# Fitting a minibinder to an acidic surface on a colicin D immunity domain protein

This site mixes carboxylates with small hydrophobic patches and exposed backbone. A binder has to cover the nonpolar surface while accommodating polar groups that would otherwise be surrounded by water. The target is a Streptomyces protein containing a colicin D immunity protein domain, and the binder is a helical minibinder of 74 residues. All structures and binding outcomes here are computed predictions, not assay results.

Target sequence: MNPRESLLKLIDVFLSGQDRSMQIVSQIEAVTIDYFLDSDVYEILSESVSLYRPGEGLPYMDEEEMAESLEEARRALVDDTGGSE

Starting binder: MELDPEELRELVIEIIEKLKDLIDEVQNEDDPEEAEEILDEIYDLIEILEALGFGGAMKRIYFELRERIEERNQ

Folding the sequences together gives this model.
């Protein structure tokens, strides 16, 4: 599975509510750094993947804040598929 | 004097924004000695984030960039 499809799947695992743990977000962070460091995807996710700790309150981001950034990242990933597949 | 939680979030975000600027800068730097200095700044910022309790995998960024720079110089 290519990195884009892997990242989309991880995002959907979070957004569906199947897994909203720090472990899924850590996997999202790793793929984003490894394959999307030069992309709007990293720009969108950089702060949320670093600040996410559900249930701990400020200064940390909660599940809703993380979901908002992941929805934006998913839109960026989908828009970037125009063309050559 | 302690930062309140909202101020701490803002500080962390500012550090991450600076880090993103340095990531872009180092990738556009042709001089190996200047690139090394920028990598050192990146490492220092990551250590600050970790000391504040953030950035669980951010050293991954440093090692990825170092690998890219070393390949470019070979």
């Amino acid at each position: 599975m290519n990195p884009r499809e892997s990242l989309l799947k991880l995002i959907d695992v979070f957004l569906s509510g199947q897994d909203r743990s720090m472990q899924i977000v850590s996997q999202i962070e790793a793929v984003t750094i490894d394959y999307f460091l030069d992309s709007d995807v990293y720009e969108i996710l950089s702060e949320s993947v670093s600040l996410y700790r559900p249930g701990e309150g400020l200064p940390y981001m909660d599940e809703e804040e993380m979901a908002e950034s992941l929805e934006e990242a998913r839109r960026a990933l989908v828009d970037d598929t125009g063309g050559s597949e | 004097m302690e930062l309140d939680p909202e101020e701490l979030r803002e500080l962390v975000i500012e550090i991450i924004e600076k880090l993103k600027d340095l990531i872009d800068e180092v990738q556009n730097e042709d001089d190996p000695e200047e690139a090394e200095e920028i990598l050192d700044e990146i490492y220092d910022l990551i250590e600050i984030l970790e000391a504040l309790g953030f950035g669980g995998a951010m050293k991954r960024i440093y090692f990825e960039l170092r690998e890219r720079i070393e390949e470019r110089n070979q």

Each candidate is made from the best design so far and compared with it. Substitutions are always in the binder.

## Helix 3 opposite the target's Asp34

Glu64Val renders the binder stickier toward the target in the prediction. The original glutamate, on helix 3, sits close to the target's Asp34, whereas valine only grazes the target's Ile33, Asp34 and Leu37. With so little new packing, the gain probably comes from relieving charge repulsion. Val64 is carried forward.

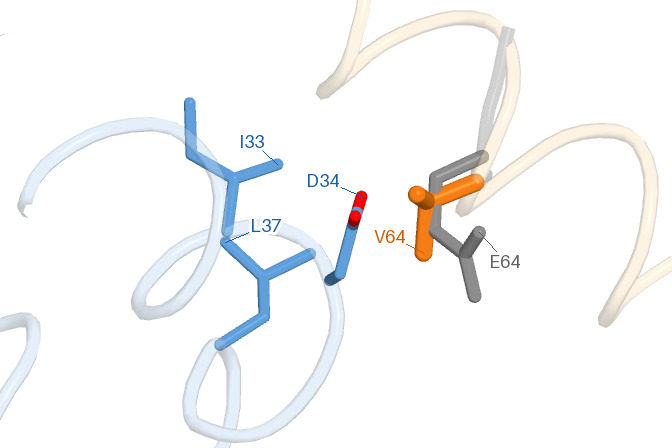
Glu64Val beside target Ile33, Asp34 and Leu37, with the old side chain gray, the new one orange and target residues blue. Only one of the repeated predictions is pictured each time, with dashes for its possible hydrogen bonds; the description keeps to bonds found in a majority of the models.

## Along helix 1

For this binder, Arg9Met is predicted to hinder binding severely. Arginine lies against the target's Leu51, Leu58 and Pro59, hydrogen-bonds to the backbone of Pro59 and Tyr60, and forms a salt bridge with Glu65. Methionine keeps only the Pro59 contact, apparently gaining nothing to offset the losses. Arg9 stays.

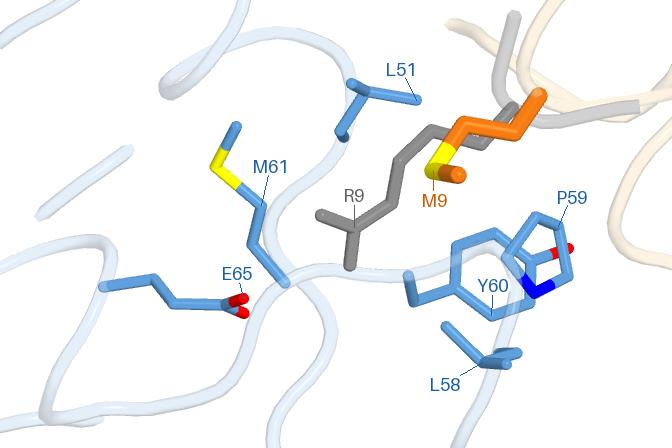
Arg9Met with target Leu51, Leu58, Pro59, Tyr60 and Glu65.

Computed against the best design so far, Ile13Met comes out flat for binding. Both side chains rest on the target's Glu47 and Leu51, so the branched shape of isoleucine seems unnecessary here. The substitution is not kept.

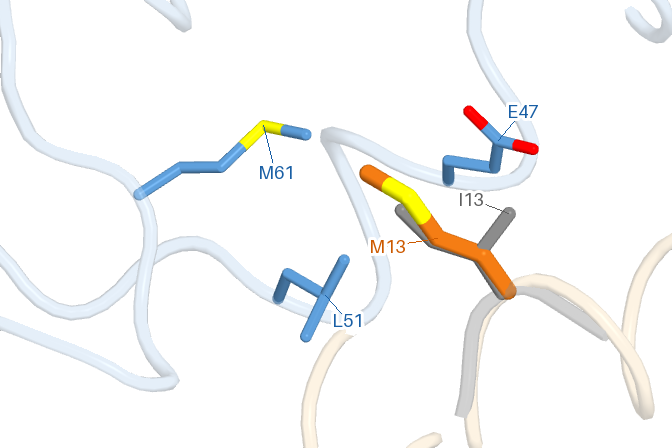
Ile13Met with target Glu47, Leu51 and Met61.

With Lys20Tyr in place, predicted binding is weaker. Lysine lies along the target's Tyr42, Glu43 and Ser46, pairing with the Glu43 carboxylate and hydrogen-bonding to Ser46 and the Glu43 backbone. Tyrosine still meets Tyr42 and hydrogen-bonds to Glu43, but gives up the salt bridge and Ser46. A flexible cation likely suits this acidic patch better, and Lys20 stays.

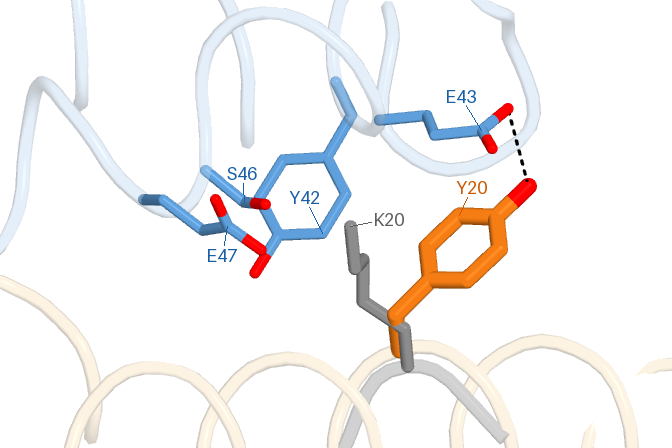
Lys20Tyr with target Tyr42, Glu43, Ser46 and Glu47.

## Helices 1 and 3 and the loop before helix 3

For binding, Ile13Ala with Ile61Tyr is predicted to be very harmful. Ile13 normally touches the target's Glu47 and Leu51, and Ile61, on helix 3, touches its Ile33. The variant cannot be placed reliably on the target, so its contacts are unknown. Lost packing at position 13 or crowding at 61 could be responsible, and neither change is kept.

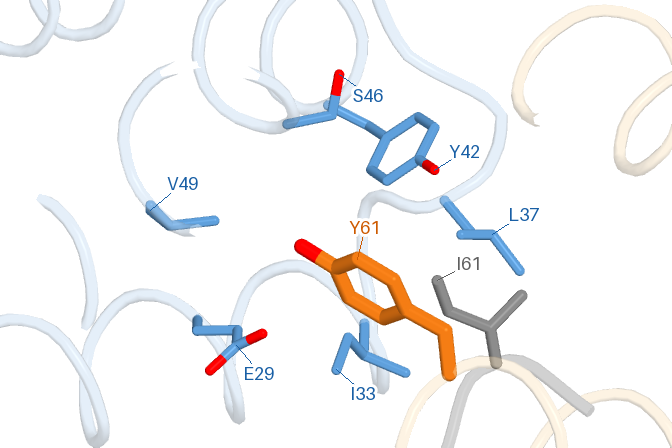
Ile61Tyr with target Ile33, Leu37, Tyr42 and their neighbours.

Following Arg60Asn, modelled binding is essentially unaltered. This helix 3 arginine covers the target's Ala30 and Ile33 and pairs with Asp34, while asparagine scarcely reaches Ile33. The contacts do not explain why that loss costs so little. Arg60 remains.

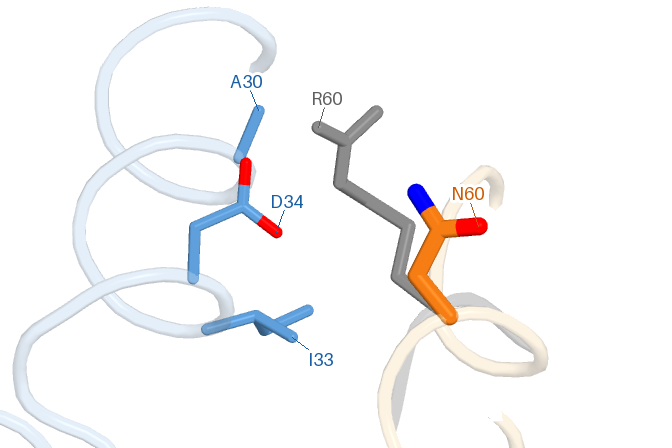
Arg60Asn with target Ala30, Ile33 and Asp34.

Ala57Gln makes the modelled binder far stickier. From the loop before helix 3, alanine contacts only the target's Glu29. Glutamine extends across Ser26, Glu29 and Ala30, hydrogen-bonds to Ser26, and uses its own backbone to bond to Glu29. Its combination of reach and a polar tip plausibly explains the gain. Gln57 joins Val64 in the best design so far.

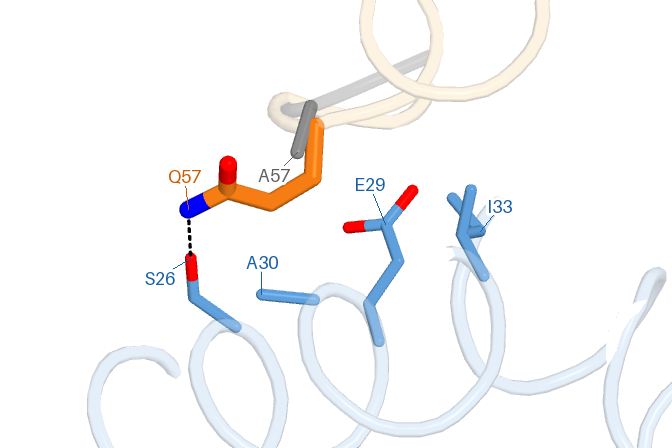
Ala57Gln with target Ser26, Glu29, Ala30 and Ile33.

For this binder, Ile13Lys together with Gln57Ser is expected to hinder binding. Lysine preserves the packing against the target's Glu47 and Leu51. Serine loses the glutamine's hydrogen bonds and only brushes the target's Ser26, Glu29 and Ile33. That points toward position 57, although this pair alone cannot assign the cost. Both are set aside.

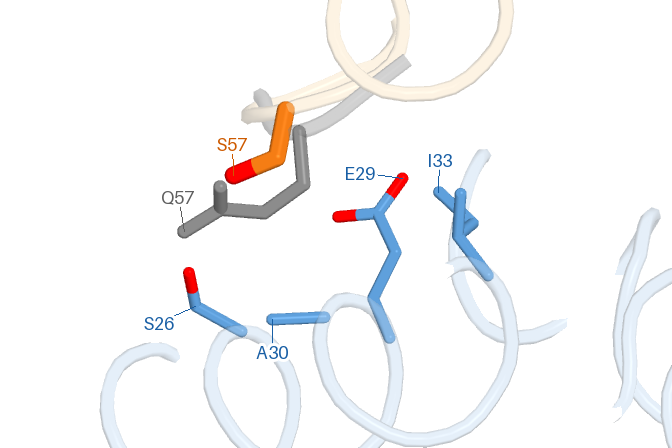
Gln57Ser with target Ser26, Glu29, Ala30 and Ile33.

Computed on its own, Ile13Lys leaves binding level with the best design so far and is not kept. Lysine meets the target's Glu47 and Leu51 as isoleucine does, presumably through its aliphatic stem, and forms no salt bridge. This implicates Gln57Ser in the previous candidate's decline.

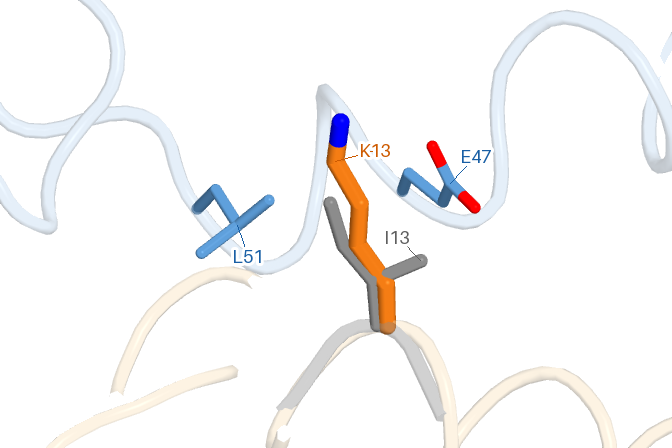
Ile13Lys with target Glu47 and Leu51.

## Helix 1 and the target's loops

With Arg9Tyr in place, computed binding is weaker than for the best design so far. The ring retains contact with the target's Leu51 and Pro59, but the Leu58 contact, backbone hydrogen bonds and Glu65 salt bridge disappear. The binder's Ile13 also loses its hold on Leu51. The ring's packing seems insufficient compensation, and Arg9 stays.

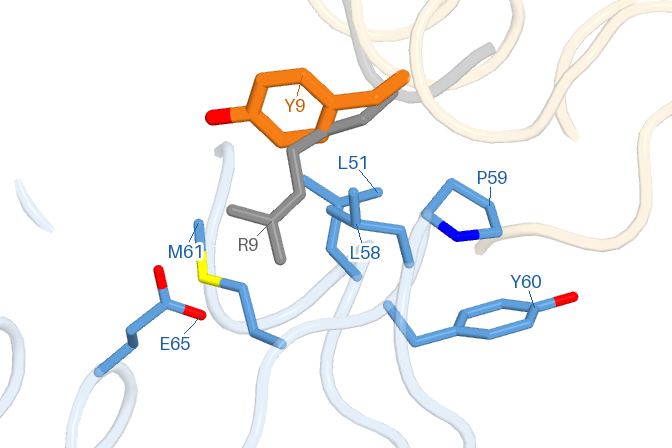
Arg9Tyr with target Leu51, Leu58, Pro59, Tyr60 and Glu65.

The helix 1 pair Ile16Asn and Gln27Asn is harmful to predicted binding. Ile16 lies against the target's Ser46 and Glu47; asparagine keeps Glu47 and trades Ser46 for a hydrogen bond to Ser50. Either amide at binder position 27 bonds to the target's Asp38. Burying a polar group at 16 may cost more than the new bond repays, though the two changes are not separated. Neither is kept.

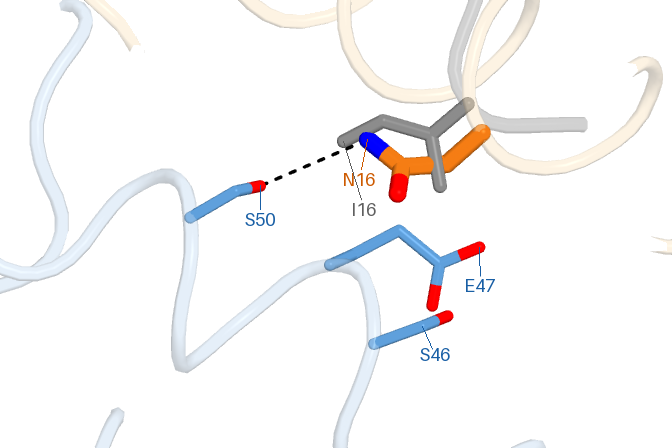
Ile16Asn with target Ser46, Glu47 and Ser50.

Following Leu8Met and Gly56Arg, predicted binding is about the same. Methionine takes over leucine's contact with the target's Pro59. In the binder's loop, glycine hardly meets the target's Glu29, whereas arginine bonds to it through the backbone and leans on Ser26. It also approaches the target's Arg53, so repulsion may cancel the added contact. The pair is not adopted.

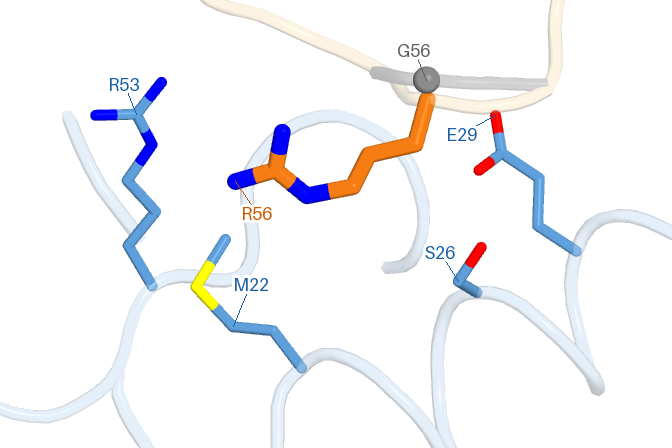
Gly56Arg with target Met22, Ser26, Glu29 and Arg53.

Arg9Ile renders the binder no more or less sticky in the prediction. Arginine's hydrogen bonds and salt bridge are gone, but isoleucine sits against the target's Leu51, Pro59 and Tyr60. Nearby contacts shift too, with the binder's Pro5 and Glu6 reaching Pro59 as its Leu8 withdraws. This repacking may compensate in a way that methionine and tyrosine do not, so charge is apparently dispensable here. Arg9 is retained.

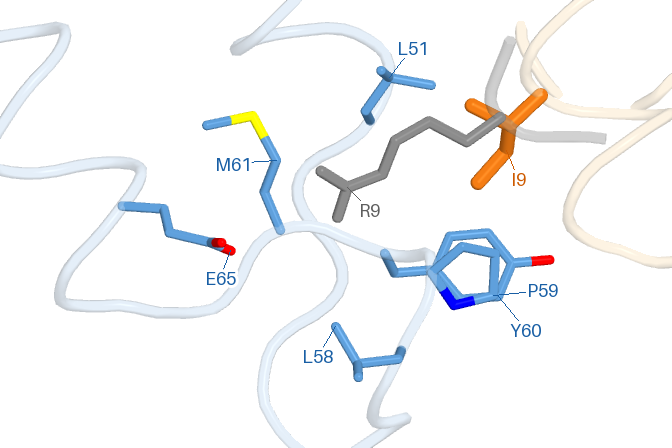
Arg9Ile with target Leu51, Leu58, Pro59, Tyr60 and Glu65.

## The binder's loop and the length of helix 3

For this binder, Arg60Met hinders predicted binding and is dropped. Methionine still covers the target's Ala30 and Ile33 but cannot pair with Asp34. The binder's Gln57 also loses some packing, and its Gly55 loses a backbone bond to the target's Ser50. Since asparagine gives up the salt bridge without penalty in an earlier background, these loop changes may matter more than the charge.

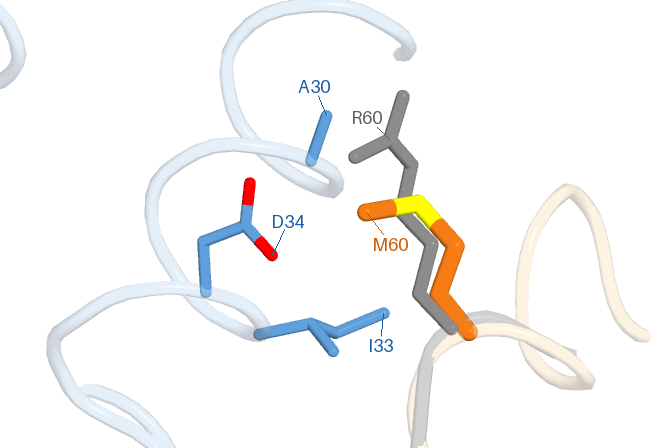
Arg60Met with target Ala30, Ile33 and Asp34.

Computed against the best design so far, Gln57Asn is negative for binding. The shorter amide still hydrogen-bonds to the target's Ser26 and touches Glu29, but loses the packing against Ser26 and Ala30 and the backbone bond to Glu29. Glutamine's extra methylene appears to let it engage the whole patch, and it stays.

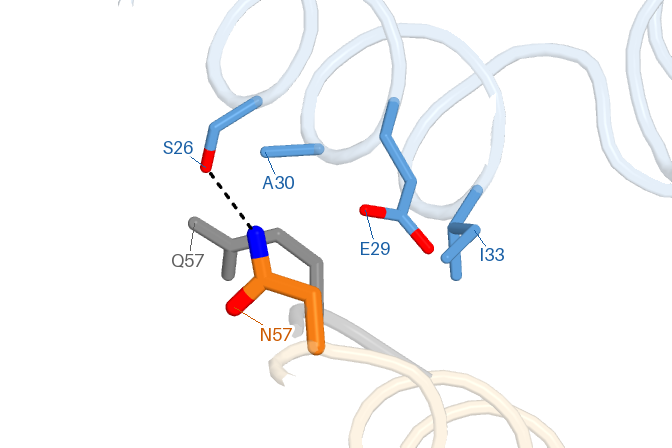
Gln57Asn with target Ser26, Glu29, Ala30 and Ile33.

With Gly55Asn and Ile61Thr in place, modelled binding is weaker. Glycine's backbone bonds to that of the target's Ser50, whereas asparagine merely skims Arg53. Threonine keeps isoleucine's contact with the target's Leu37 but loses Ile33. Either altered loop geometry or reduced hydrophobic cover could account for the result, and neither substitution is kept.

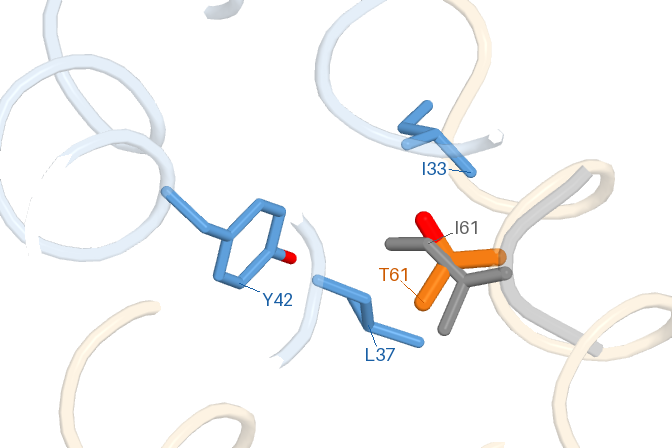
Ile61Thr with target Ile33, Leu37 and Tyr42.

For predicted binding, Arg68Phe is inconsequential. The arginine, late in helix 3, pairs with the target's Asp38, while phenylalanine finds no lasting contact. A peripheral salt bridge may be worth little when water can solvate both partners. Arg68 remains.

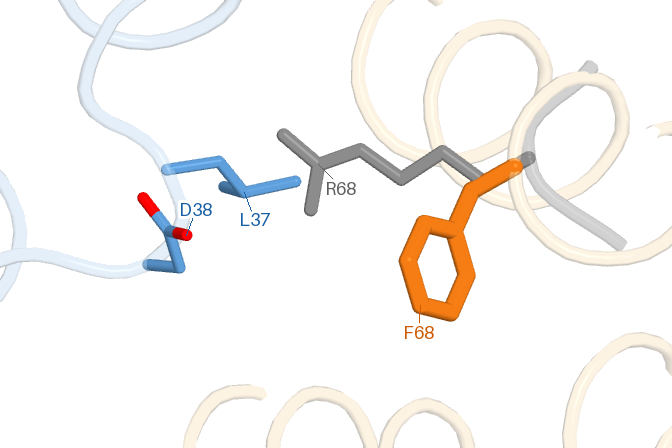
Arg68Phe with target Leu37 and Asp38.

Following Gly53Gln and Phe54Met, computed binding is reduced. Binder position 53 keeps its backbone bond to the target's Arg53, and methionine, like phenylalanine, meets the target's Leu51, Pro59 and Tyr60. These unchanged partners explain little, although the binder's Arg9 and Gln57 lose some packing. A flat ring may fit better, or the loop may favor glycine's flexibility. Both original residues stay.

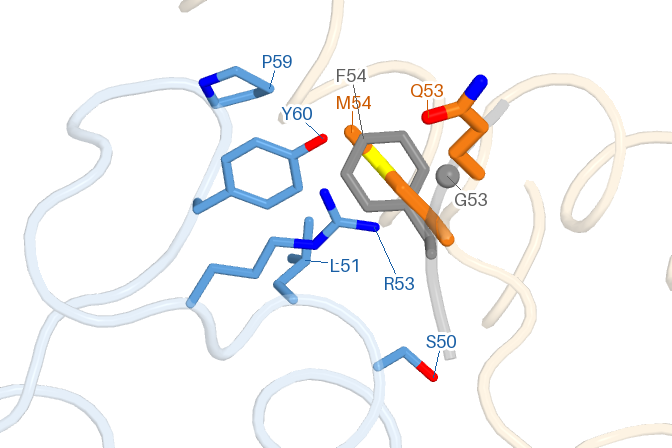
Phe54Met and Gly53Gln with target Ser50, Leu51, Arg53, Pro59 and Tyr60.

Met1Ser with Met58Ala renders the binder stickier in the prediction. Neither residue at position 1 makes a stable target contact. On helix 3, Met58 lightly touches the target's Glu29, Ile33 and Ser50, and alanine grazes just Glu29 and Ile33. The binder's Phe54 gains a backbone bond to Ser50, while its Gly53 and Gly55 lose theirs to the target. A smaller residue at 58 may let the loop settle differently, but neither substitution is tested alone. Both are carried forward.

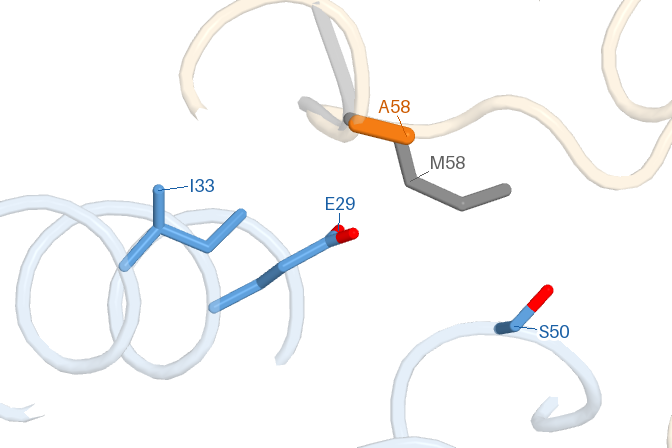
Met58Ala with target Glu29, Ile33 and Ser50.

## The whole interface

The best design overall carries Met1Ser, Ala57Gln, Met58Ala and Glu64Val. Its predicted binding ranks far above that of the start, and its interface is modelled with confidence.

Final binder: SELDPEELRELVIEIIEKLKDLIDEVQNEDDPEEAEEILDEIYDLIEILEALGFGGQAKRIYFVLRERIEERNQ

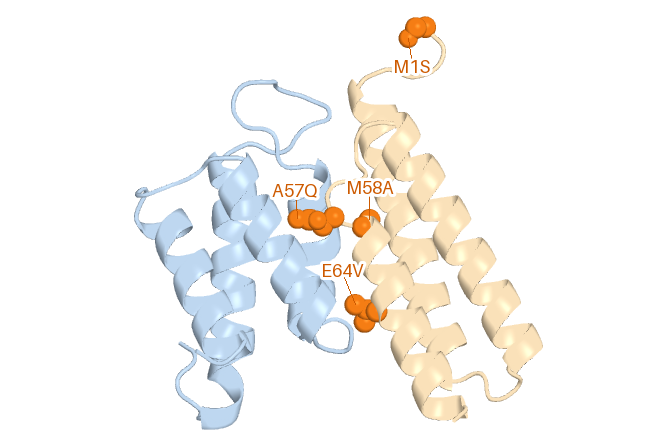
The final complex, with the target pale blue, the binder pale orange and side chains that differ from the start as orange spheres.

On helix 1, the predictions favor Lys20 against the target's Glu43 and Ser46 and, less certainly, a hydrophobic residue at binder position 16. Position 9 can engage the target's Pro59 and Tyr60 through arginine's hydrogen bonds or isoleucine's packing, while methionine and tyrosine are best avoided. Position 13 accepts isoleucine, methionine or lysine.

In the binder's loop, the clearest preference is for Gln57, which spans the target's Ser26, Glu29 and Ala30 where shorter side chains fall short. Paired substitutions also support keeping Gly53, Phe54 and Gly55, with the aromatic ring over the target's Leu51, Pro59 and Tyr60.

On helix 3, the predictions favor an uncharged valine at 64 over a carboxylate facing the target's Asp34. They lean toward a small residue at 58 and isoleucine at 61, over the target's Ile33 and Leu37, though both rest on paired changes. Position 60 tolerates arginine or asparagine but fares worse with methionine, and the salt bridge from binder Arg68 appears optional.